# Design review: an antibody Fv against a DUF305 protein

The binder covered a mostly helical surface on a DUF305 domain-containing protein from Alphaproteobacteria. There, small and hydrophobic residues lay among charged side chains, beside a loop with exposed backbone.

Target sequence: MRSRMTLLMAIGLSVSTAAIAQTDGFASAMDAAMTRMHGAMMTGYSNDPDRDFARMMIPHHQGAIDMAEIELRYGKDERLRRLAQGIIVEQRQEIAVMQGILSEGGALPRHTGPTATGHPHHGDRS

Starting design: VH: EVKLVESGPELKKPGETVKISCKASGFDLTDYGMNWVKQAPGKGLKWMGWINTYTGELTYADDFKGRFAFSLETSASTAYLQINNLKNEDTATYFCARLDYKDGGMDYWGQGTTLTVSS VL: DIVMTQAPATLSVTPGDRVSLSCRASQSVNKKLYWYQQKSHESPRLLLKYASTPESGIPSRFSGSGSGSDFTLTINSVEPEDVGMYYCQNLYLLPHTFGGGTKLEIK

This is the structural model for those sequences.
């Protein structure tokens, strides 16, 4: 009885050590993704709810994509990995829709790459 | 150590173009919004706009729509401000400043780039 | 656009004075109001976040109050090193406008 409990605790500690190390990497990545997403959504309000919705939802969706990519990096459940792949595809499409709508009213959004450059549309301010 | 290092002073003539760089070190560029702030000689701070470094989206204040372009080179941890068709009123110090997405506020600033535009 | 009005434009004080700097927004900015100090020939320095929360390393003599449209920066006992410009900034509404600033001088 006591030796079985000791063996189970030893096995549990070994598994827990590997899980803790993987959880540290996963947890750190998830925390960073949530912090970036939440902060990036706080872009300031205008007098246009439709544009504010799109401007806030683009970083929200990018955060969901980032978290899904973290699942693909660390996760092992094939069902959740397939769900994560679906999230990435669907939310990228929705981001593109919102970026297209925003570009109709002003400066075009840059592509999602790190080298975004461009000249804002010089719209009528009146 | 968090640092924002801007490119050196510029002396330009009207009609020319300038590109000011702001190199970031000591932090992940995608965790902070990159803002540009103009300060004309003897004047206050004027917010020019920002890059949402997480999404790549650009926001310009109305007075800076047109001749002004923000851009980001993530691989070099560098943000850029380009001013085309320079005018005398563009004479100012230009600051880059990071915005902490978690708390808000511009907690670290570049040293400023002095631009002089004169005939 | 939202207008951020700071008063007074210049404040001349004696070291040790308790002073208050006003920032008024033309529209509510909730608590997304930020205070900066700019000493001569320097970059601005963040003092207070969310109207009242000090940034790390800010001396305890600096405090802030207000929400909505009326905000106050208080320096409980002014020191000679506090000379400079003080700016408020809105981060709730676009554009993220700065106030015109208050110059603090020592007599």
């Amino acid at each position: 009885m006591r030796s079985r409990m000791t063996l189970l605790m030893a096995i549990g500690l070994s598994v827990s050590t590997a899980a803790i190390a993987q959880t540290d990497g996963f947890a750190s990545a998830m925390d960073a993704a949530m912090t970036r997403m939440h902060g990036a959504m706080m872009t300031g309000y205008s007098n246009d709810p439709d544009r504010d919705f799109a401007r806030m939802m683009i970083p929200h969706h990018q955060g969901a994509i980032d978290m899904a990519e973290i699942e693909l990096r660390y996760g092992k459940d094939e069902r959740l990995r397939r769900l994560a792949q679906g999230i990435i595809v669907e939310q990228r499409q929705e981001i593109a829709v919102m970026q297209g709508i925003l570009s109709e009213g002003g400066a075009l959004p840059r592509h999602t790459g790190p080298t975004a450059t461009g000249h804002p549309h010089h719209g009528d301010r009146s | 150590e968090v640092k924002l290092v801007e490119s050196g002073p510029e002396l330009k003539k009207p009609g020319e173009t300038v590109k000011i760089s702001c190199k970031a070190s000591g932090f992940d560029l995608t965790d902070y919004g990159m803002n540009w702030v103009k300060q004309a000689p003897g004047k206050g701070l004027k917010w020019m706009g920002w890059i949402n470094t997480y999404t790549g989206e650009l926001t310009y204040a109305d007075d800076f729509k047109g001749r002004f372009a923000f851009s980001l080179e993530t691989s070099a941890s560098t943000a850029y401000l380009q001013i085309n068709n320079l005018k005398n009123e563009d004479t100012a110090t230009y600051f880059c400043a990071r915005l902490d997405y978690k708390d808000g506020g511009m907690d670290y600033w570049g040293q400023g780039t002095t631009l002089t535009v004169s005939s | 656009d939202i207008v951020m009005t700071q008063a007074p434009a210049t404040l001349s004080v004696t070291p040790g004075d308790r002073v208050s700097l006003s920032c008024r927004a033309s529209q509510s900015v909730n608590k997304k109001l930020y205070w900066y100090q700019q000493k001569s020939h320097e970059s601005p320095r963040l003092l207070l976040k969310y109207a009242s929360t000090p940034e790390s390393g800010i001396p305890s003599r600096f405090s802030g109050s207000g929400s909505g449209s009326d905000f106050t920066l208080t320096i409980n006992s002014v020191e000679p090193e506090d000379v400079g410009m003080y700016y408020c900034q809105n981060l709730y509404l676009l554009p993220h406008t700065f106030g015109g600033g208050t110059k603090l001088e020592i007599k």

All structures were computed, as was every verdict on whether a mutation strengthened, weakened or preserved binding; nothing was measured. Binder residues carry H: for the heavy chain or L: for the light chain, and unprefixed residues belong to the target. Numbering runs sequentially along each chain.

## 1. H:Asp31, H:Tyr54 and L:Leu94

Mutating H: aspartate 31 to tyrosine, H: tyrosine 54 to lysine and L: leucine 94 to isoleucine was predicted to leave the binder holding less tightly, so the starting design stood. The candidate could not be placed reliably. Originally, H:Asp31 formed a salt bridge with Arg36, and L:Leu94 lay against Gly44 and Arg55. H:Tyr54 nestled among Arg36, Met37, Ala40, Pro59 and Gln62, hydrogen bonding to Asp66 and the Gly63 backbone. Disturbing any of these could have been costly.

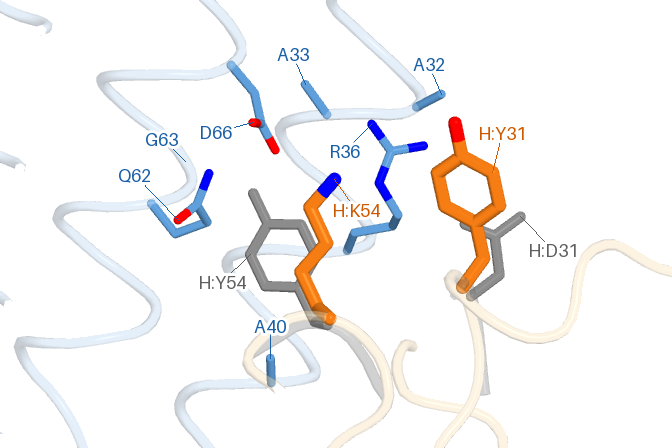
H: tyrosine 54 to lysine and H: aspartate 31 to tyrosine, overlaid on the earlier pose, with old side chains gray, new ones orange and target residues including Arg36 and Asp66 blue. Here and below, any dashes link polar atoms that lie close in one sampled model; the text follows the consensus of the predictions, so the two can differ.

## 2. H:Asp31, H:Tyr101 and L:Tyr92

The prediction for H: aspartate 31 to asparagine, H: tyrosine 101 to phenylalanine and L: tyrosine 92 to phenylalanine was no real difference, and none was kept. The pose shifted, and H:Asn31 touched Arg36 without the salt bridge. H:Phe101 still covered Gly39 and Ala40, while L:Phe92 retained its packing and backbone hydrogen bond with Tyr45. The charge and both hydroxyls seemed dispensable.

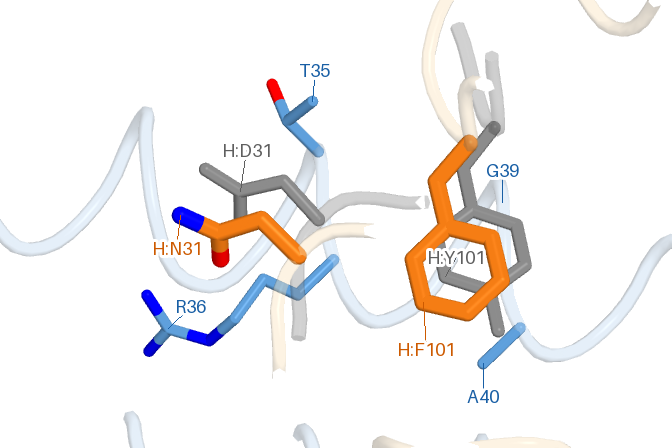
H: tyrosine 101 to phenylalanine and H: aspartate 31 to asparagine, with Arg36, Gly39 and Ala40.

## 3. H:Tyr54 and H:Glu57

With H: tyrosine 54 to glutamine and H: glutamate 57 to tryptophan, modelled binding appeared unaffected, and neither was adopted. In a different pose, H:Gln54 met Arg36, Gly39 and Ala40 but lost the tyrosine's hydrogen bonds. H:Trp57 traded Ile58 for Arg55, Leu108 and Arg110, perhaps compensating.

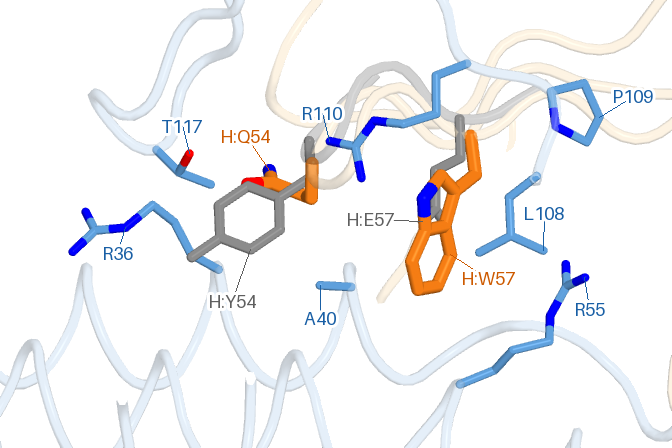
H: tyrosine 54 to glutamine and H: glutamate 57 to tryptophan, with Arg36, Arg55 and Leu108, the old binder overlaid on the new pose.

## 4. H:Thr55 and H:Glu57

Changing H: threonine 55 to serine and H: glutamate 57 to aspartate probably left computed binding just as tight, and both were set aside. As the pose shifted, the shorter side chains drew back from Ile58, although H:Ser55 still met Pro59. Their original Ile58 contacts apparently contributed little.

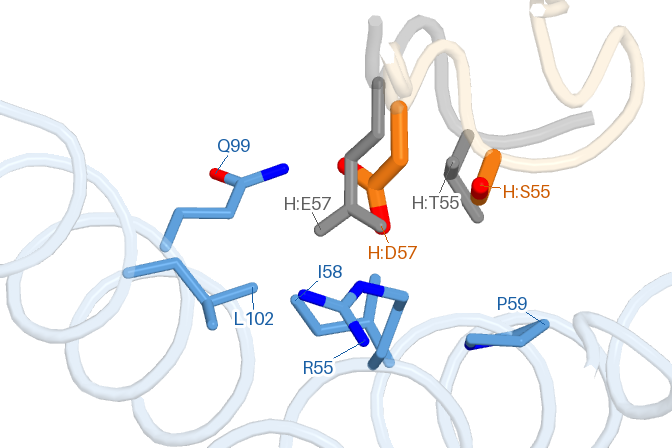
H: threonine 55 to serine and H: glutamate 57 to aspartate, with Arg55, Ile58 and Pro59.

## 5. H:Asp31, H:Thr55, H:Glu57 and H:Leu58

For H: aspartate 31 to glutamate, H: threonine 55 to asparagine, H: glutamate 57 to phenylalanine and H: leucine 58 to tyrosine, the computed verdict was a probable loss in affinity. The candidate was dropped. Contacts with Arg36, Ile58 and Pro59 were at stake, but no dependable structure emerged to show which suffered.

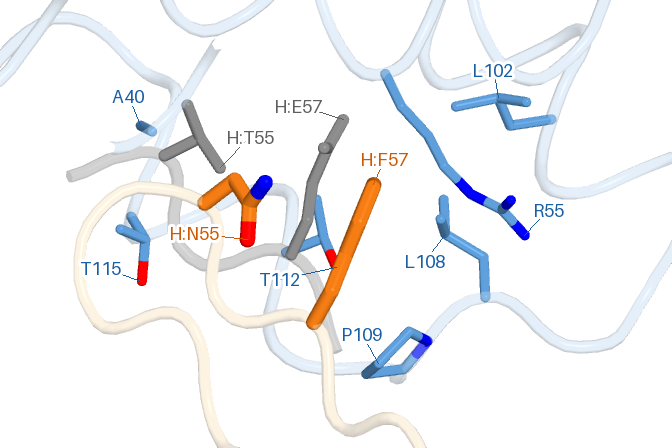
H: glutamate 57 to phenylalanine and H: threonine 55 to asparagine, with Ala40, Arg55 and Leu102.

## 6. H:Leu58 and L:Leu93

After H: leucine 58 to proline and L: leucine 93 to phenylalanine, predicted binding appeared unchanged, and neither was retained. The pose moved, but H:Pro58, like the leucine, made no lasting target contact. L:Phe93 rested on Tyr45 as its predecessor had, suggesting that either hydrophobic side chain could serve.

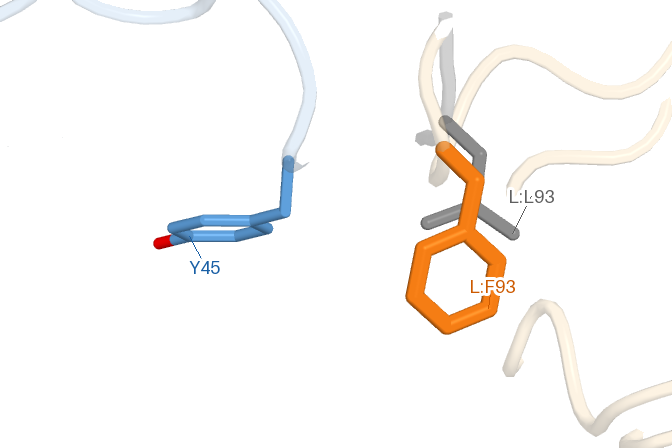
L: leucine 93 to phenylalanine, beside Tyr45.

## 7. H:Asn52, H:Tyr54 and L:Leu93

Together, H: asparagine 52 to isoleucine, H: tyrosine 54 to lysine and L: leucine 93 to methionine were expected to leave binding about as tight, and were not kept. In a shifted pose, H:Ile52 lost a hydrogen bond to the Ala40 backbone. H:Lys54 formed a salt bridge with Asp66 but sat near the similarly charged Arg36, while L:Met93 reached Ser46 as well as Tyr45. Gains and losses may have cancelled.

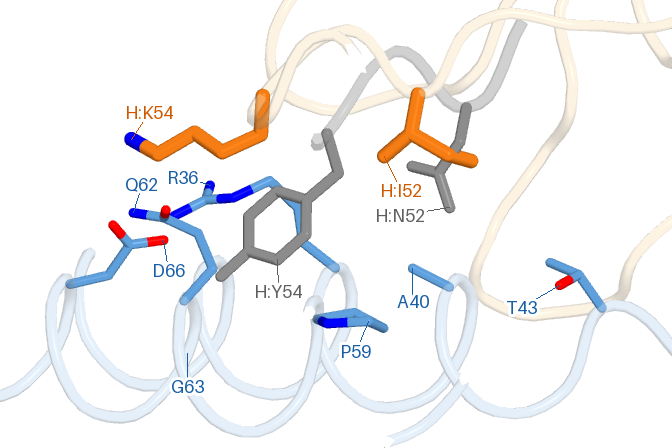
H: tyrosine 54 to lysine and H: asparagine 52 to isoleucine, with Arg36, Ala40 and Asp66.

## 8. H:Glu57

The reading on H: glutamate 57 to arginine was a predicted loss in affinity, and it was discarded. Glutamate had rested on Ile58, near Arg55. Reversing its charge plausibly introduced repulsion, although the candidate's placement was too uncertain to confirm this.

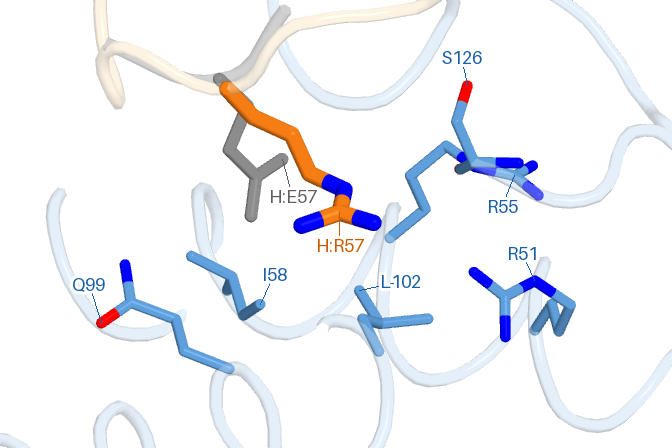
H: glutamate 57 to arginine, with Arg51, Arg55 and Ile58.

## 9. H:Tyr54, H:Lys102, L:Leu94 and L:His96

With H: tyrosine 54 to alanine, H: lysine 102 to leucine, L: leucine 94 to threonine and L: histidine 96 to leucine, modelled binding appeared diminished, and none went forward. Alanine could hardly have filled the tyrosine's space. However, H:Lys102 had contacted Thr35 and both light-chain residues had met the target loop, so without a trustworthy pose the cause remained open.

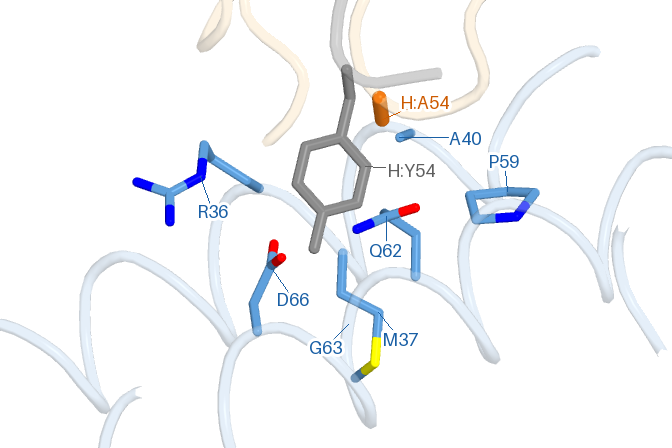
H: tyrosine 54 to alanine, overlaid on the earlier pose, with Met37, Pro59 and Asp66.

## 10. H:Tyr54, H:Leu58 and L:Tyr92

Mutating H: tyrosine 54 to phenylalanine, H: leucine 58 to threonine and L: tyrosine 92 to methionine was predicted to loosen binding, and the set was rejected. No reliable complex resulted. Losing the H:Tyr54 hydroxyl near Asp66, or the L:Tyr92 ring against Tyr45, may have contributed.

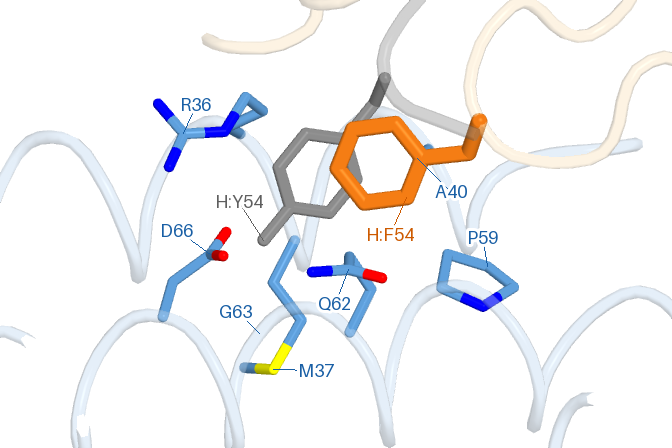
H: tyrosine 54 to phenylalanine, with Gln62, Gly63 and Asp66.

## 11. H:Tyr54, H:Glu57 and L:Tyr92

For H: tyrosine 54 to asparagine, H: glutamate 57 to threonine and L: tyrosine 92 to glutamine, the calculation pointed to lower affinity. The start remained the best design so far. Replacing both rings with smaller amides may have cost packing, but the new contacts could not be established.

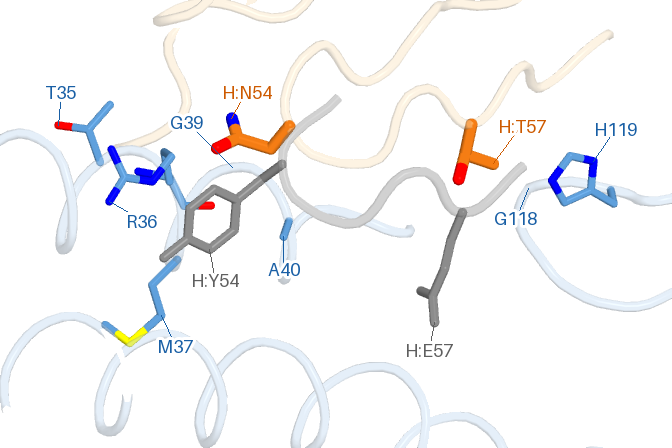
H: tyrosine 54 to asparagine and H: glutamate 57 to threonine, with Arg36, Met37 and Ala40.

## 12. H:Asn52

With H: asparagine 52 to leucine, predicted binding appeared enhanced, making this the best design so far. Leucine gave up the Ala40 hydrogen bond and only grazed Ala40 and Thr43. As the binder shifted, H:Glu57 met Arg55, H:Tyr101 met Arg36 and L:Lys32 hydrogen bonded to the Met42 backbone. Packing of H:Asp31 on Arg36 and H:Tyr54 on Ala40 lapsed.

The benefit may have come from this resettling. Isoleucine had accompanied some of the same new contacts in candidate 7, where the other mutations could have masked a gain.

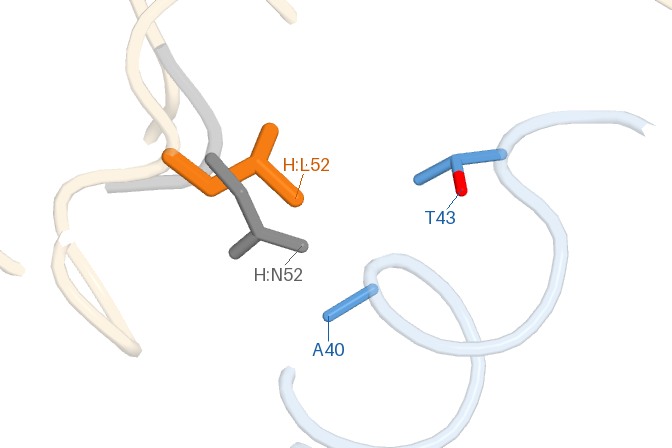
H: asparagine 52 to leucine, with Ala40 and Thr43.

## 13. H:Gly33

Adding H: glycine 33 to asparagine probably left modelled binding as tight as in candidate 12, which remained the best design so far. Neither residue engaged the target consistently. Neighbours gained contacts with Ala40, Pro59 and Gln62, perhaps offset by losses at Met37 and Met42.

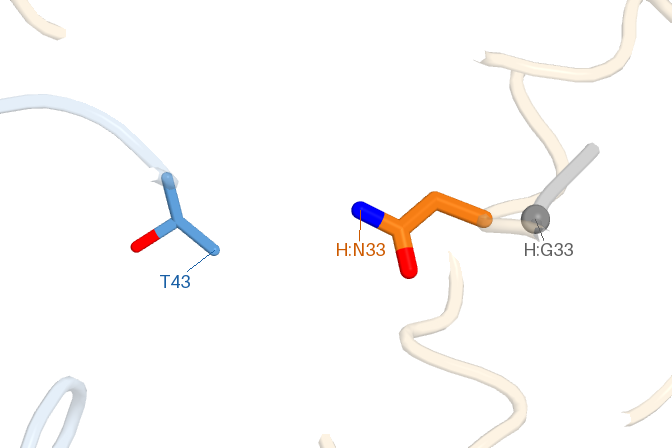
H: glycine 33 to asparagine, with Thr43.

## 14. H:Asp31 and H:Gly33

The prediction for H: aspartate 31 to tryptophan with H: glycine 33 to asparagine was a gain in affinity over candidate 12, and both were carried forward. Tryptophan replaced the salt bridge with packing against Ala32 and Arg36, a plausible fit for a broad ring beside a methyl group and a long arginine side chain. The pose shifted, and H:Asn33 still had no stable partner. Since asparagine alone had been neutral, tryptophan probably supplied the gain, possibly with its help.

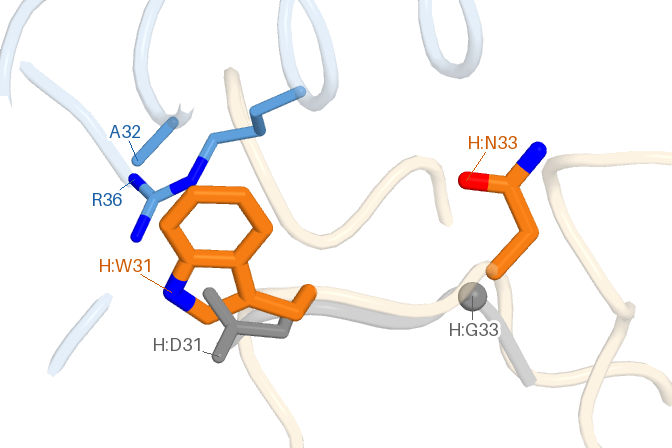
H: aspartate 31 to tryptophan and H: glycine 33 to asparagine, with Ala32 and Arg36, the old binder overlaid on the new pose.

## 15. H:Thr55, H:Glu57 and H:Thr59

Changing H: threonine 55 to valine, H: glutamate 57 to leucine and H: threonine 59 to histidine was predicted to tighten binding, and all joined the best design so far. H:Val55 added Pro59 to its Ile58 and Gln62 contacts. H:Leu57 exchanged Ile58 and a Gln99 hydrogen bond for packing against Arg55 and Leu102, while H:His59 lost a glancing contact with Arg55. In the adjusted pose, H:Trp50 reached Arg55 and the H:Thr30 backbone bonded to Arg36. Better hydrophobic coverage may have helped, though no mutation was isolated.

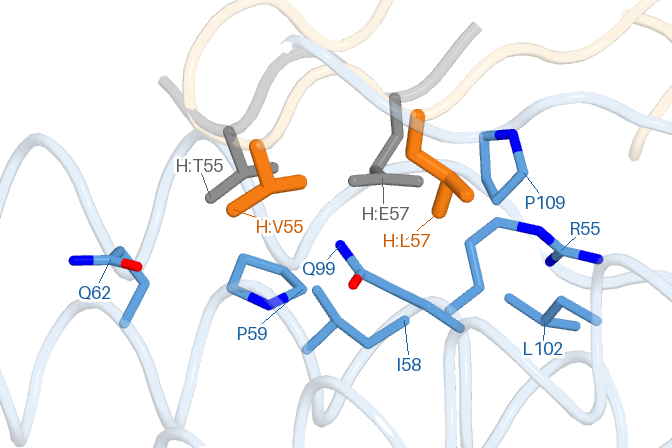
H: threonine 55 to valine and H: glutamate 57 to leucine, with Arg55, Ile58, Pro59 and Leu102.

## 16. H:Leu58, H:Tyr101, L:Tyr50 and L:Thr53

With H: leucine 58 to aspartate, H: tyrosine 101 to threonine, L: tyrosine 50 to lysine and L: threonine 53 to glutamate, computed binding appeared enhanced over candidate 15, and all were kept. H:Asp58 lost a Gly118 contact, H:Thr101 stayed against Gly39, and neither light-chain position steadily touched the target. These local contacts did not explain the gain.

A shift in pose may have: H:Asn33 and H:Trp50 gained hydrogen bonds to the Gly39 and Thr43 backbones, respectively, although L:His96 lost its own to Thr43.

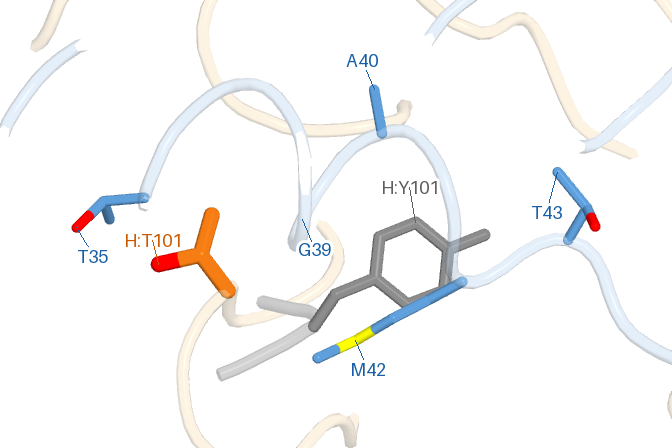
H: tyrosine 101 to threonine, with Gly39, Ala40 and Met42.

## The final design and what the target favored

Candidate 16 was the best overall, with predicted binding far better than the start. It combined the mutations of candidates 12, 14, 15 and 16.

Final design: VH: EVKLVESGPELKKPGETVKISCKASGFDLTWYNMNWVKQAPGKGLKWMGWILTYVGLDHYADDFKGRFAFSLETSASTAYLQINNLKNEDTATYFCARLDTKDGGMDYWGQGTTLTVSS VL: DIVMTQAPATLSVTPGDRVSLSCRASQSVNKKLYWYQQKSHESPRLLLKKASEPESGIPSRFSGSGSGSDFTLTINSVEPEDVGMYYCQNLYLLPHTFGGGTKLEIK

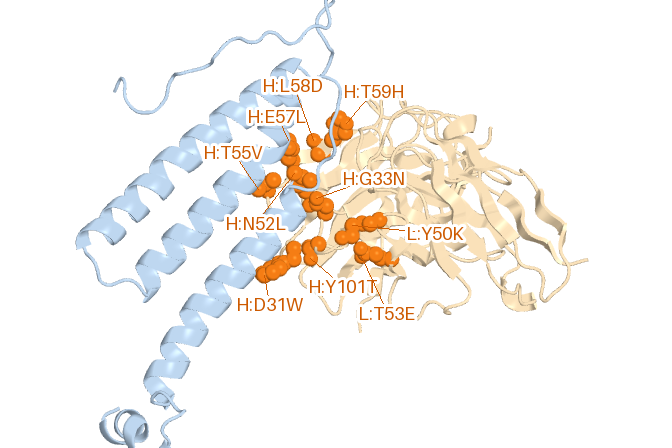
The final complex, with the target pale blue, the binder pale orange and side chains differing from the start as orange spheres.

Across the helices, the predictions favored hydrophobic packing: tryptophan at H:31 against Ala32 and Arg36, leucine at H:52 against Thr43 and Pro59, and aliphatic residues at H:55 and H:57 over Ile58, Pro59, Arg55 and Leu102. Tyrosine at H:54 combined broad packing with hydrogen bonds to Asp66 and nearby backbone, and no candidate replacing it improved.

Exposed target backbone suited hydrogen-bonding partners: H:Asn33 at Gly39 and Ala40, H:Trp50 at Thr43, and the L:92 and L:94 backbones at Tyr45. Packing around Tyr45 accommodated an aromatic ring at L:92 and several hydrophobic residues at L:93, while threonine at H:101 sufficed against Gly39.

The predictions argued most directly against arginine at H:57. They also discouraged removing the ring at L:92 or replacing L:Leu94, but less firmly, because those mutations always came with a change at H:54.